The starting design is a 74-residue minibinder modelled against prefoldin subunit 1 from Naegleria, lying along an exposed strand edge of the target. Every structure and binding outcome here is computed, and none has been measured.

Target: MSEKSVSQLIEEQSQIQELIQTILIDQEQINQLRLKHKQASQAEQSIEKMKDDEKIWSCGAGGFFLLTSVKEMRETLSEEKNMCKQEQTELSKHVEESQKLLHSLDPHDVYKLQQQYLQ

Starting design: SLKEELKEFIEENIDKFKEILKEAKEKGEKLYFLIQLEYGGLYPFVISPFDSEKFDNIDDLTAEEIAKLLEKNN

Backbone model:
Amino acid sequence: MSEKSVSQLIEEQSQIQELIQTILIDQEQINQLRLKHKQASQAEQSIEKMKDDEKIWSCGAGGFFLLTSVKEMRETLSEEKNMCKQEQTELSKHVEESQKLLHSLDPHDVYKLQQQYLQ
Amino acid sequence: SLKEELKEFIEENIDKFKEILKEAKEKGEKLYFLIQLEYGGLYPFVISPFDSEKFDNIDDLTAEEIAKLLEKNN
């Protein structure tokens, strides 16, 4: 009959805590990417009626001022949205993999539920 | 707040904004700004058309007046 040593139980507890932390960080990153995607979509809507050859001043932190075309801005916003979606998909897959491993180590979700309440 | 962040950004860059407005007025061009501010880890965009022909004295504009115009037209 196989029994786990105290050292094995401590090792598993450490793995569980690392997985929970990884999942929480990844989920926060997913939330930030969803917001960036939404903001890019809102910017696209704001320029929707403008002509491609019209000019727009892109301004940002650090006093950065760049005169660009609406066409170029649409291309930049589309690329940003695509990158946000790709990163969200990759992080969601990583979260799903981490959750499966966590469940194999914590099959009754004791630590998963405990961590959820602490937030 | 986002309003205060926009006002601060314009105030810090007021000479650049006035330069852009003056050049647009000389050329009779409408302006559009897409301003990306860093606020709490978020990057809100503000787009506002300026009709520079409606302003007689650009040098007298304050950062608050420019910010209010950007928000109203957004």
């Amino acid at each position: 009959m196989s029994e786990k040593s105290v050292s094995q139980l401590i090792e598993e507890q450490s793995q569980i805590q690392e997985l929970i932390q990884t999942i929480l960080i990844d989920q926060e990153q997913i939330n930030q990417l969803r917001l960036k995607h939404k903001q890019a979509s809102q910017a696209e809507q704001s320029i929707e009626k403008m002509k491609d050859d019209e000019k727009i001043w892109s301004c940002g932190a650090g006093g950065f001022f760049l005169l660009t075309s609406v066409k170029e801005m649409r291309e930049t916003l589309s690329e940003e949205k695509n990158m946000c979606k790709q990163e969200q998909t990759e992080l969601s897959k990583h979260v799903e993999e981490s959750q499966k491993l966590l469940h194999s180590l914590d099959p009754h979700d004791v630590y998963k539920l405990q961590q959820q309440y602490l937030q | 707040s986002l309003k205060e962040e926009l006002k601060e950004f314009i105030e810090e860059n007021i000479d650049k904004f006035k330069e852009i407005l003056k050049e647009a007025k000389e050329k009779g061009e409408k302006l559009y700004f897409l301003i990306q501010l860093e606020y709490g880890g978020l990057y809100p965009f503000v787009i506002s058309p300026f009709d520079s022909e409606k302003f007689d004295n650009i040098d007298d504009l304050t950062a608050e007046e420019i910010a209010k115009l950007l928000e109203k037209n957004n």

The binder's first strand pairs with the target through backbone hydrogen bonds, from Tyr32 and Leu34 to target Trp57, and from Leu34 and Gln36 to target Cys59. On one face of this sheet, binder Tyr32 and Leu34 cover target Met50, Ile56 and Met73. On the other, binder Phe33 and Ile35 cover target Trp57 and Cys59, while the binder's first helix gathers Phe9, Asn13, Lys16, Phe17 and Ile20 around target Phe65. All substitutions are in the binder, and each variant is compared with the parent sequence, the best design up to that point.

Could Tyr32 to Asp, Leu34 to Ala, Ile35 to Met and Pro44 to Arg weaken the interaction with the target?

Prediction: Yes, it likely weakens greatly, and no reliable pose emerges. Three substitutions fall on the pairing strand. Alanine is probably too short to replace Leu34 against target Ile56 and Met73, though the four effects cannot be separated.

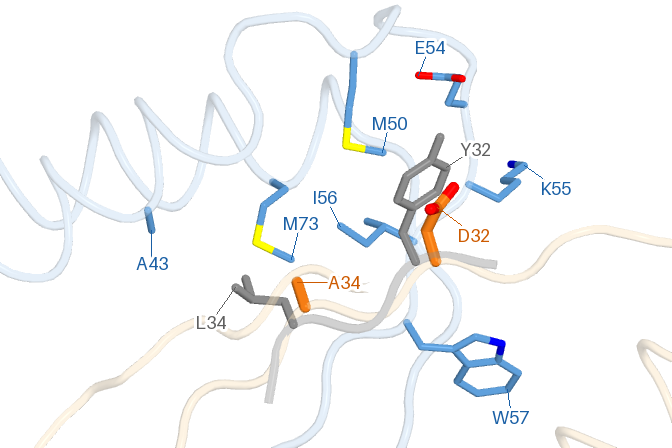
Leu34 to Ala and Tyr32 to Asp near target Met50, Ile56 and Met73, with old side chains gray, new ones orange and target residues blue. Throughout, dashed lines are the polar contacts of just the one model drawn; the text follows the consensus of the predictions, so the two can differ.

How do Ile20 to Glu and Leu34 to Trp affect binding?

Prediction: Very unfavourably, with no dependable pose. Glutamate brings a charge where Ile20 lay against target Trp57 and Phe65, and tryptophan may be too bulky for the space Leu34 filled.

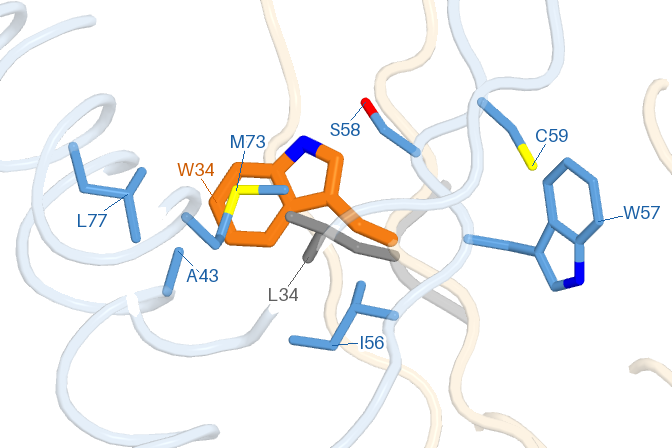
Leu34 to Trp among target Ala43, Ile56, Met73 and Leu77.

Would a variant with Phe17 to Met, Ile20 to Leu and Ile47 to Leu be preferred?

Prediction: No, the parent sequence binds better. Met17 still meets target Phe65, Leu20 keeps target Trp57 and Phe65, and position 47 stays off the interface. The contacts leave the loss unexplained, although an aromatic ring at 17 may suit target Phe65 better.

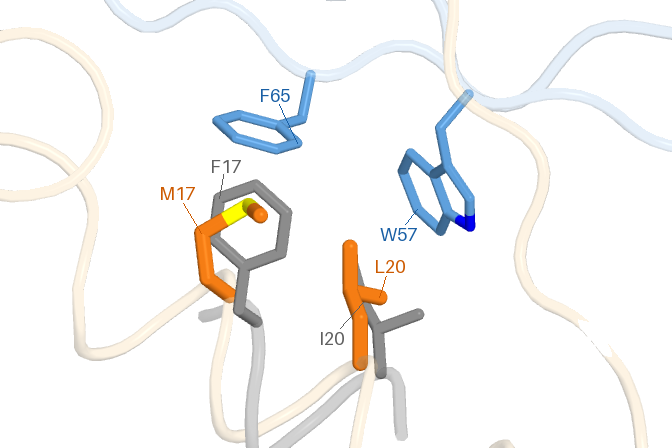
Ile20 to Leu and Phe17 to Met beside target Trp57 and Phe65.

Do Ile10 to Val, Leu31 to Val, Lys54 to Ser and Ala67 to Leu reduce affinity?

Prediction: No, affinity seems steady, and the parent sequence stays. Position 31 only grazes target Trp57 with either side chain, and the others make no lasting contact.

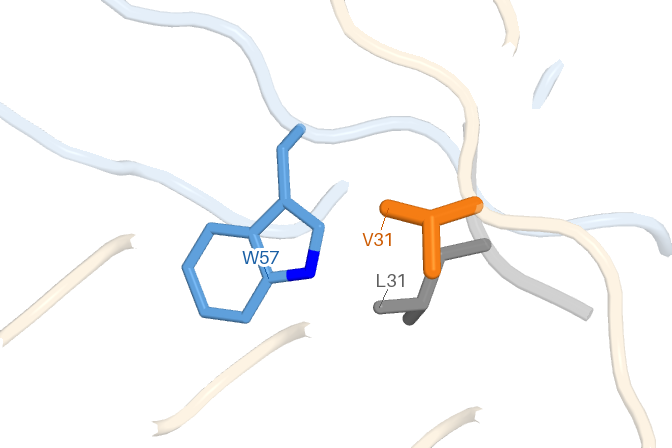
Leu31 to Val near target Trp57.

Could Ile20 to Gly, Leu34 to Gln and Leu42 to His weaken the interaction?

Prediction: Yes, probably severely, and the pose becomes uncertain. Glycine strips away the side chain covering target Trp57 and Phe65 and can destabilise a helix. Glutamine sets a polar amide where Leu34 met nonpolar neighbours. Leu42 had only brushed target Gln39.

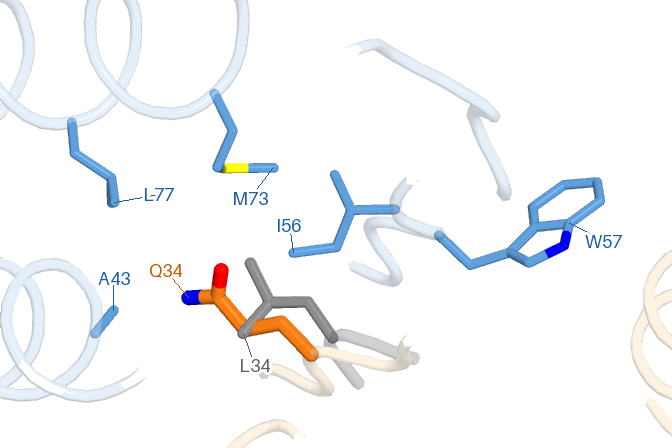
Leu34 to Gln near target Ile56, Trp57 and Met73.

What effect do Tyr32 to Arg, Phe33 to Gln, Leu34 to Asp and Pro44 to Leu have?

Prediction: Binding suffers badly, and the binder cannot be placed with confidence. Three consecutive strand residues turn polar or charged, probably leaving both faces of the sheet without their hydrophobic packing.

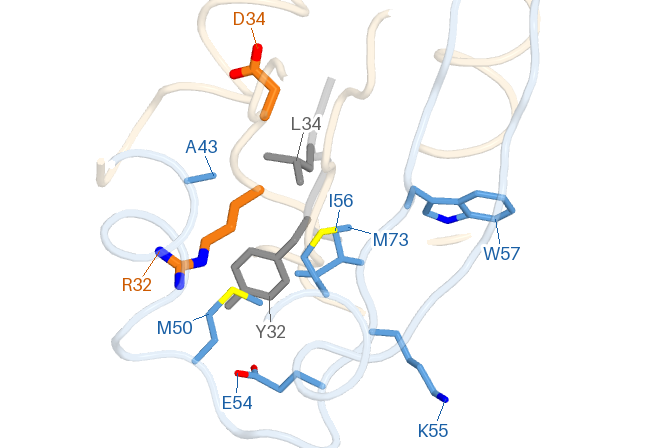
Leu34 to Asp and Tyr32 to Arg near target Met50, Glu54, Ile56 and Met73.

Would Ile20 to Met with Pro44 to Tyr be preferred?

Prediction: No, neither design binds better, so the parent sequence remains. Methionine, long and nonpolar, keeps isoleucine's contacts with target Trp57 and Phe65. Pro44 scarcely reached target Gln39, and Tyr44 finds no stable partner.

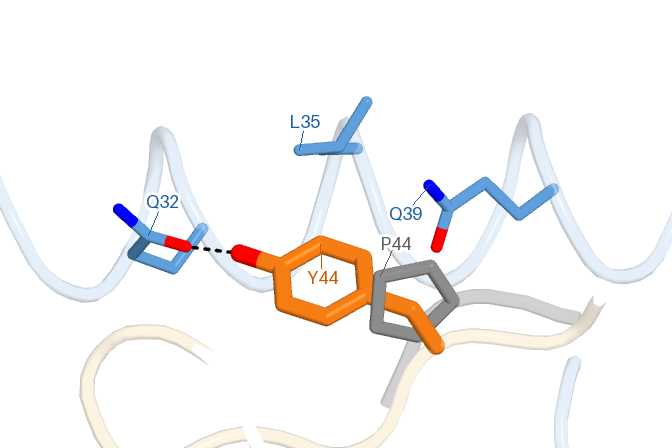
Pro44 to Tyr near target Gln32, Leu35 and Gln39, with the old binder laid onto the new pose.

Do Lys16 to Arg, Phe33 to Gly and Ile47 to Thr reduce affinity?

Prediction: Yes, affinity seems to decrease. Arg16 keeps target Phe65 and adds a hydrogen bond to the backbone of target Gly63, and binder Leu42 gains target Ala40. However, Gly33 cannot cover target Trp57 and Cys59 as phenylalanine did, and binder Leu34 loses target Ile56. The lost packing plausibly outweighs the gains.

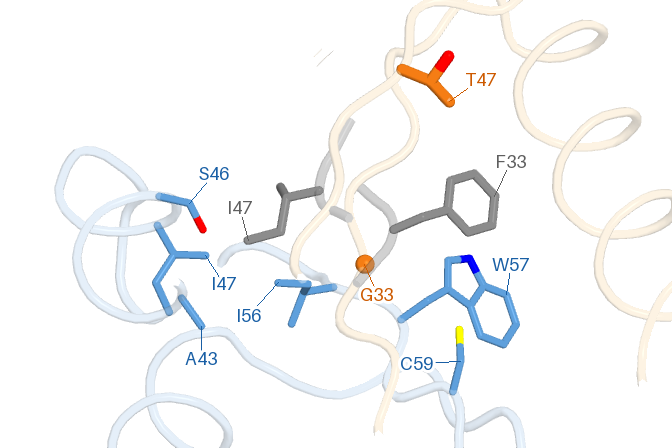
Phe33 to Gly and Ile47 to Thr, with target Ile47, Ile56, Trp57 and Cys59.

Could Phe33 to Met and Leu34 to Met weaken the interaction?

Prediction: Unlikely; it should stay similar, and neither is kept. Met33 holds target Trp57 but gives up Cys59. Met34 retains leucine's contacts and also reaches target Ala43, while binder Lys16 gains target Trp57. Flexible hydrophobic side chains appear acceptable on both faces.

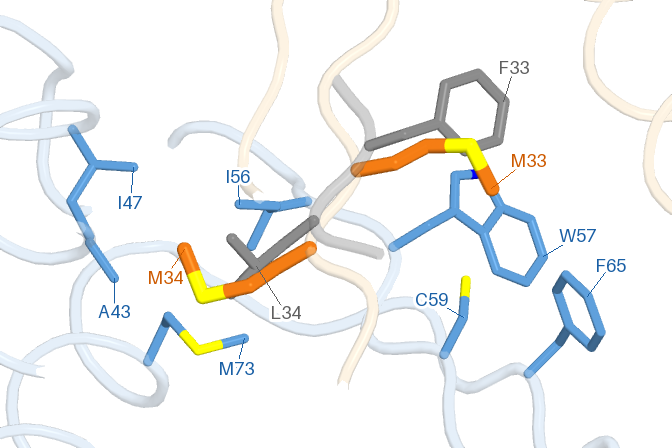
Leu34 to Met and Phe33 to Met, with target Ala43, Ile56, Trp57, Cys59 and Met73.

How does binding respond to Phe33 to Tyr, Gln36 to Met and Phe45 to Trp?

Prediction: It suffers greatly. Trp45 newly rests on target Gln39, Ala43 and Leu77, and binder Ile47 gains target Ala43. Yet Tyr33 loses target Cys59, and Met36 lacks the backbone hydrogen bond to it. The bulky tryptophan may pry that end of the strand loose.

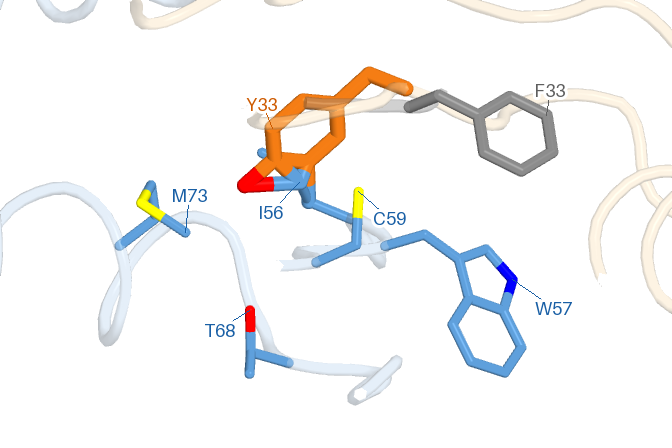
Phe33 to Tyr near target Ile56, Trp57 and Cys59.

Would Phe9 to Lys, Ile20 to Val and Phe33 to Leu be preferred?

Prediction: No, the parent sequence binds far better, and the variant has no trustworthy pose. Lysine replaces the ring that covered target Cys59, Gly60 and Phe65, while two smaller side chains face target Trp57. Together they probably thin the hydrophobic cluster too much.

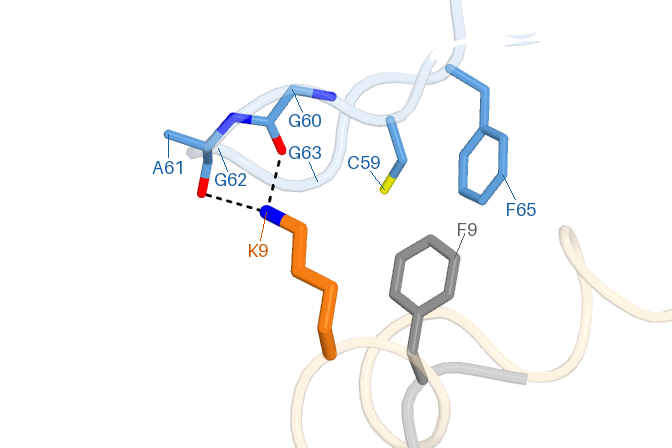
Phe9 to Lys near target Cys59, Gly60 and Phe65.

Do Leu31 to Val and Tyr32 to Ser reduce affinity?

Prediction: No, affinity seems to increase, and this variant becomes the parent sequence. Ser32 gives up target Met50 but keeps Ile56 and the backbone bond to Trp57, while binder Leu34 gains target Ala43. Val31 still only grazes target Trp57 and appeared earlier in a neutral variant, so serine is the likelier cause. Its small size may let the binder settle closer.

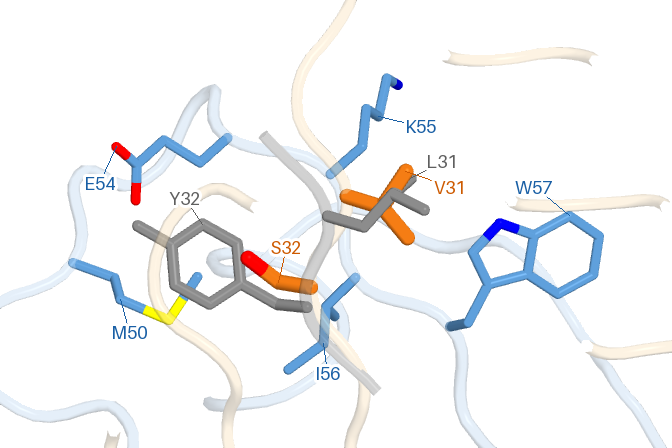
Tyr32 to Ser and Leu31 to Val near target Met50, Ile56 and Trp57.

Could Gln36 to Asp, Leu42 to Val and Glu53 to Gln weaken the interaction?

Prediction: Unlikely; it should stay similar, and the parent sequence stands. Asp36 preserves the bond to target Cys59, which uses only backbone atoms. The shorter Val42 loosens the contact that Leu42 now makes with target Ala43, and position 53 stays clear of the target.

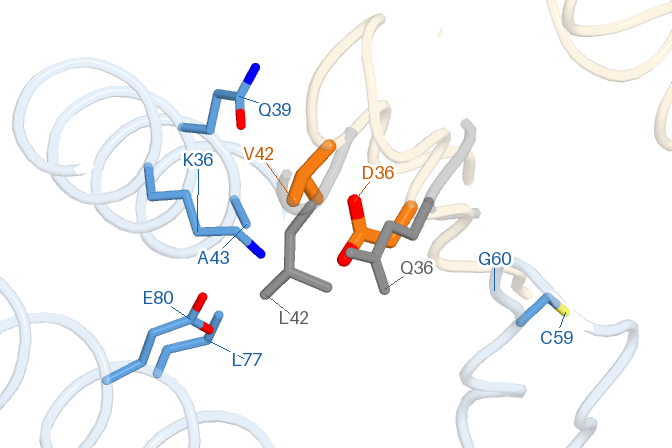
Gln36 to Asp and Leu42 to Val, with target Gln39, Ala43 and Cys59.

What do Tyr43 to Pro, Pro44 to Leu and Glu71 to Leu do to binding?

Prediction: Binding improves, and all three carry forward. Pro44 hardly reached target Ser46, whereas Leu44 nestles against target Ser46, Ile47, Met50 and Ile56. This largely hydrophobic patch plausibly explains the gain, even though binder Phe33 loses target Cys59. Positions 43 and 71 make no lasting contact, although Pro43 might shape the loop.

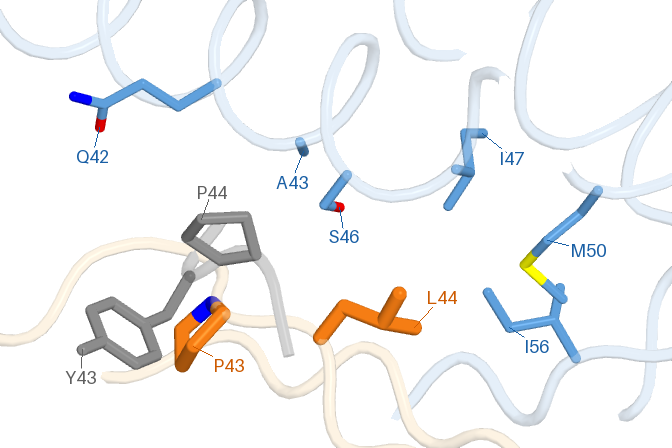
Pro44 to Leu and Tyr43 to Pro near target Ser46, Ile47, Met50 and Ile56.

Would Glu8 to Lys, Leu34 to Met, Gln36 to Asp and Phe50 to Glu be preferred?

Prediction: Yes, this variant binds better and becomes the parent sequence. Met34 keeps target Ala43 and Met73 but loses Ile56, the backbone bonds persist, and positions 8 and 50 lie off the interface. Binder Lys30 gains a salt bridge to target Glu54, and binder Phe33 regains target Cys59. Both may help, but no single substitution can be credited.

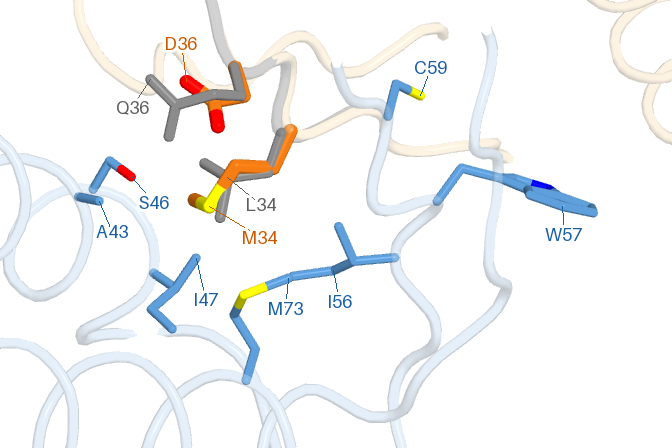
Leu34 to Met and Gln36 to Asp, with target Ala43, Trp57, Cys59 and Met73.

Do Phe17 to His, Ile35 to Leu, Asp36 to Lys and Leu44 to Ile reduce affinity?

Prediction: Yes, affinity seems to fall sharply. The more polar His17 still meets target Phe65, and Leu35 and Lys36 keep their contacts with target Cys59. The clearest losses are Ile44 leaving target Ser46, Ile47 and Ile56, and binder Leu42 leaving target Ala43.

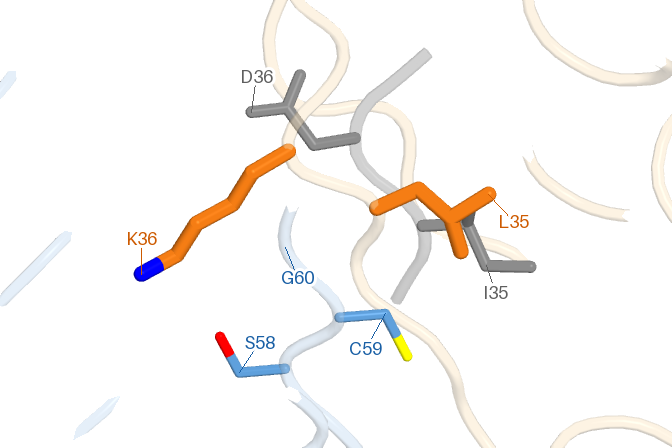
Asp36 to Lys and Ile35 to Leu beside target Ser58, Cys59 and Gly60.

Could Asp36 to Leu and Leu44 to Ile weaken the interaction?

Prediction: Yes, it likely weakens greatly. Leu36 keeps the backbone bond, but Ile44 reaches only target Ser46 and Ile47, missing Ile56, and binder Phe33 loses target Cys59. Isoleucine branches nearer the backbone than leucine and may fit this patch poorly. Both Ile44 variants also remove Asp36, so either change could be responsible.

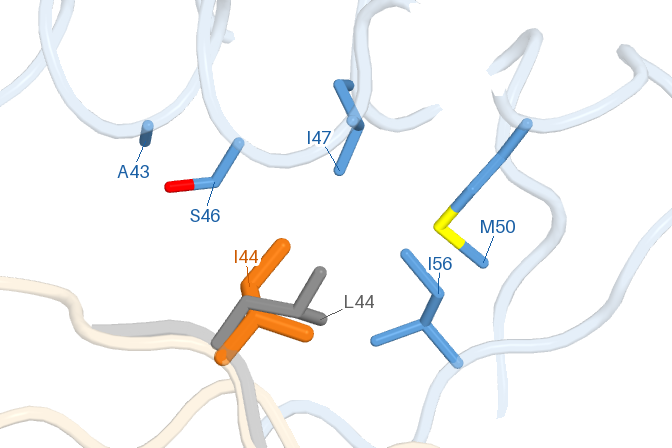
Leu44 to Ile near target Ser46, Ile47, Met50 and Ile56.

The best design overall carries Glu8 to Lys, Leu31 to Val, Tyr32 to Ser, Leu34 to Met, Gln36 to Asp, Tyr43 to Pro, Pro44 to Leu, Phe50 to Glu and Glu71 to Leu. It is predicted to bind far better than the starting design, with a confidently modelled interface.

Final design: SLKEELKKFIEENIDKFKEILKEAKEKGEKVSFMIDLEYGGLPLFVISPEDSEKFDNIDDLTAEEIAKLLLKNN

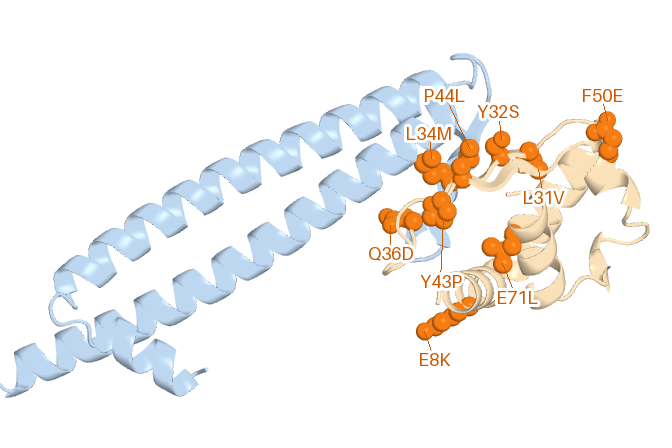
The whole final complex, with the target pale blue, the binder pale orange and side chains that differ from the start as orange spheres.

The predictions favor a binder that pairs its backbone with target Trp57 and Cys59 through positions 32, 34 and 36, and covers both faces of that sheet with hydrophobic side chains. Around target Trp57, Cys59 and Phe65, they favor phenylalanine at binder positions 9 and 17, phenylalanine or methionine at 33, isoleucine or methionine at 20, and isoleucine at 35. On the opposite face, they favor a small serine at 32, leucine or methionine at 34 toward target Ala43 and Met73, and leucine at 44 against target Ser46, Ile47 and Ile56. Aspartate suits position 36, and binder Lys30 supplies a salt bridge to target Glu54.

Although these substitutions were tried only in combination, the predictions discourage charged, polar or tiny side chains at 20, 33 and 34, lysine at 9, tryptophan at 34 or 45, and isoleucine at 44.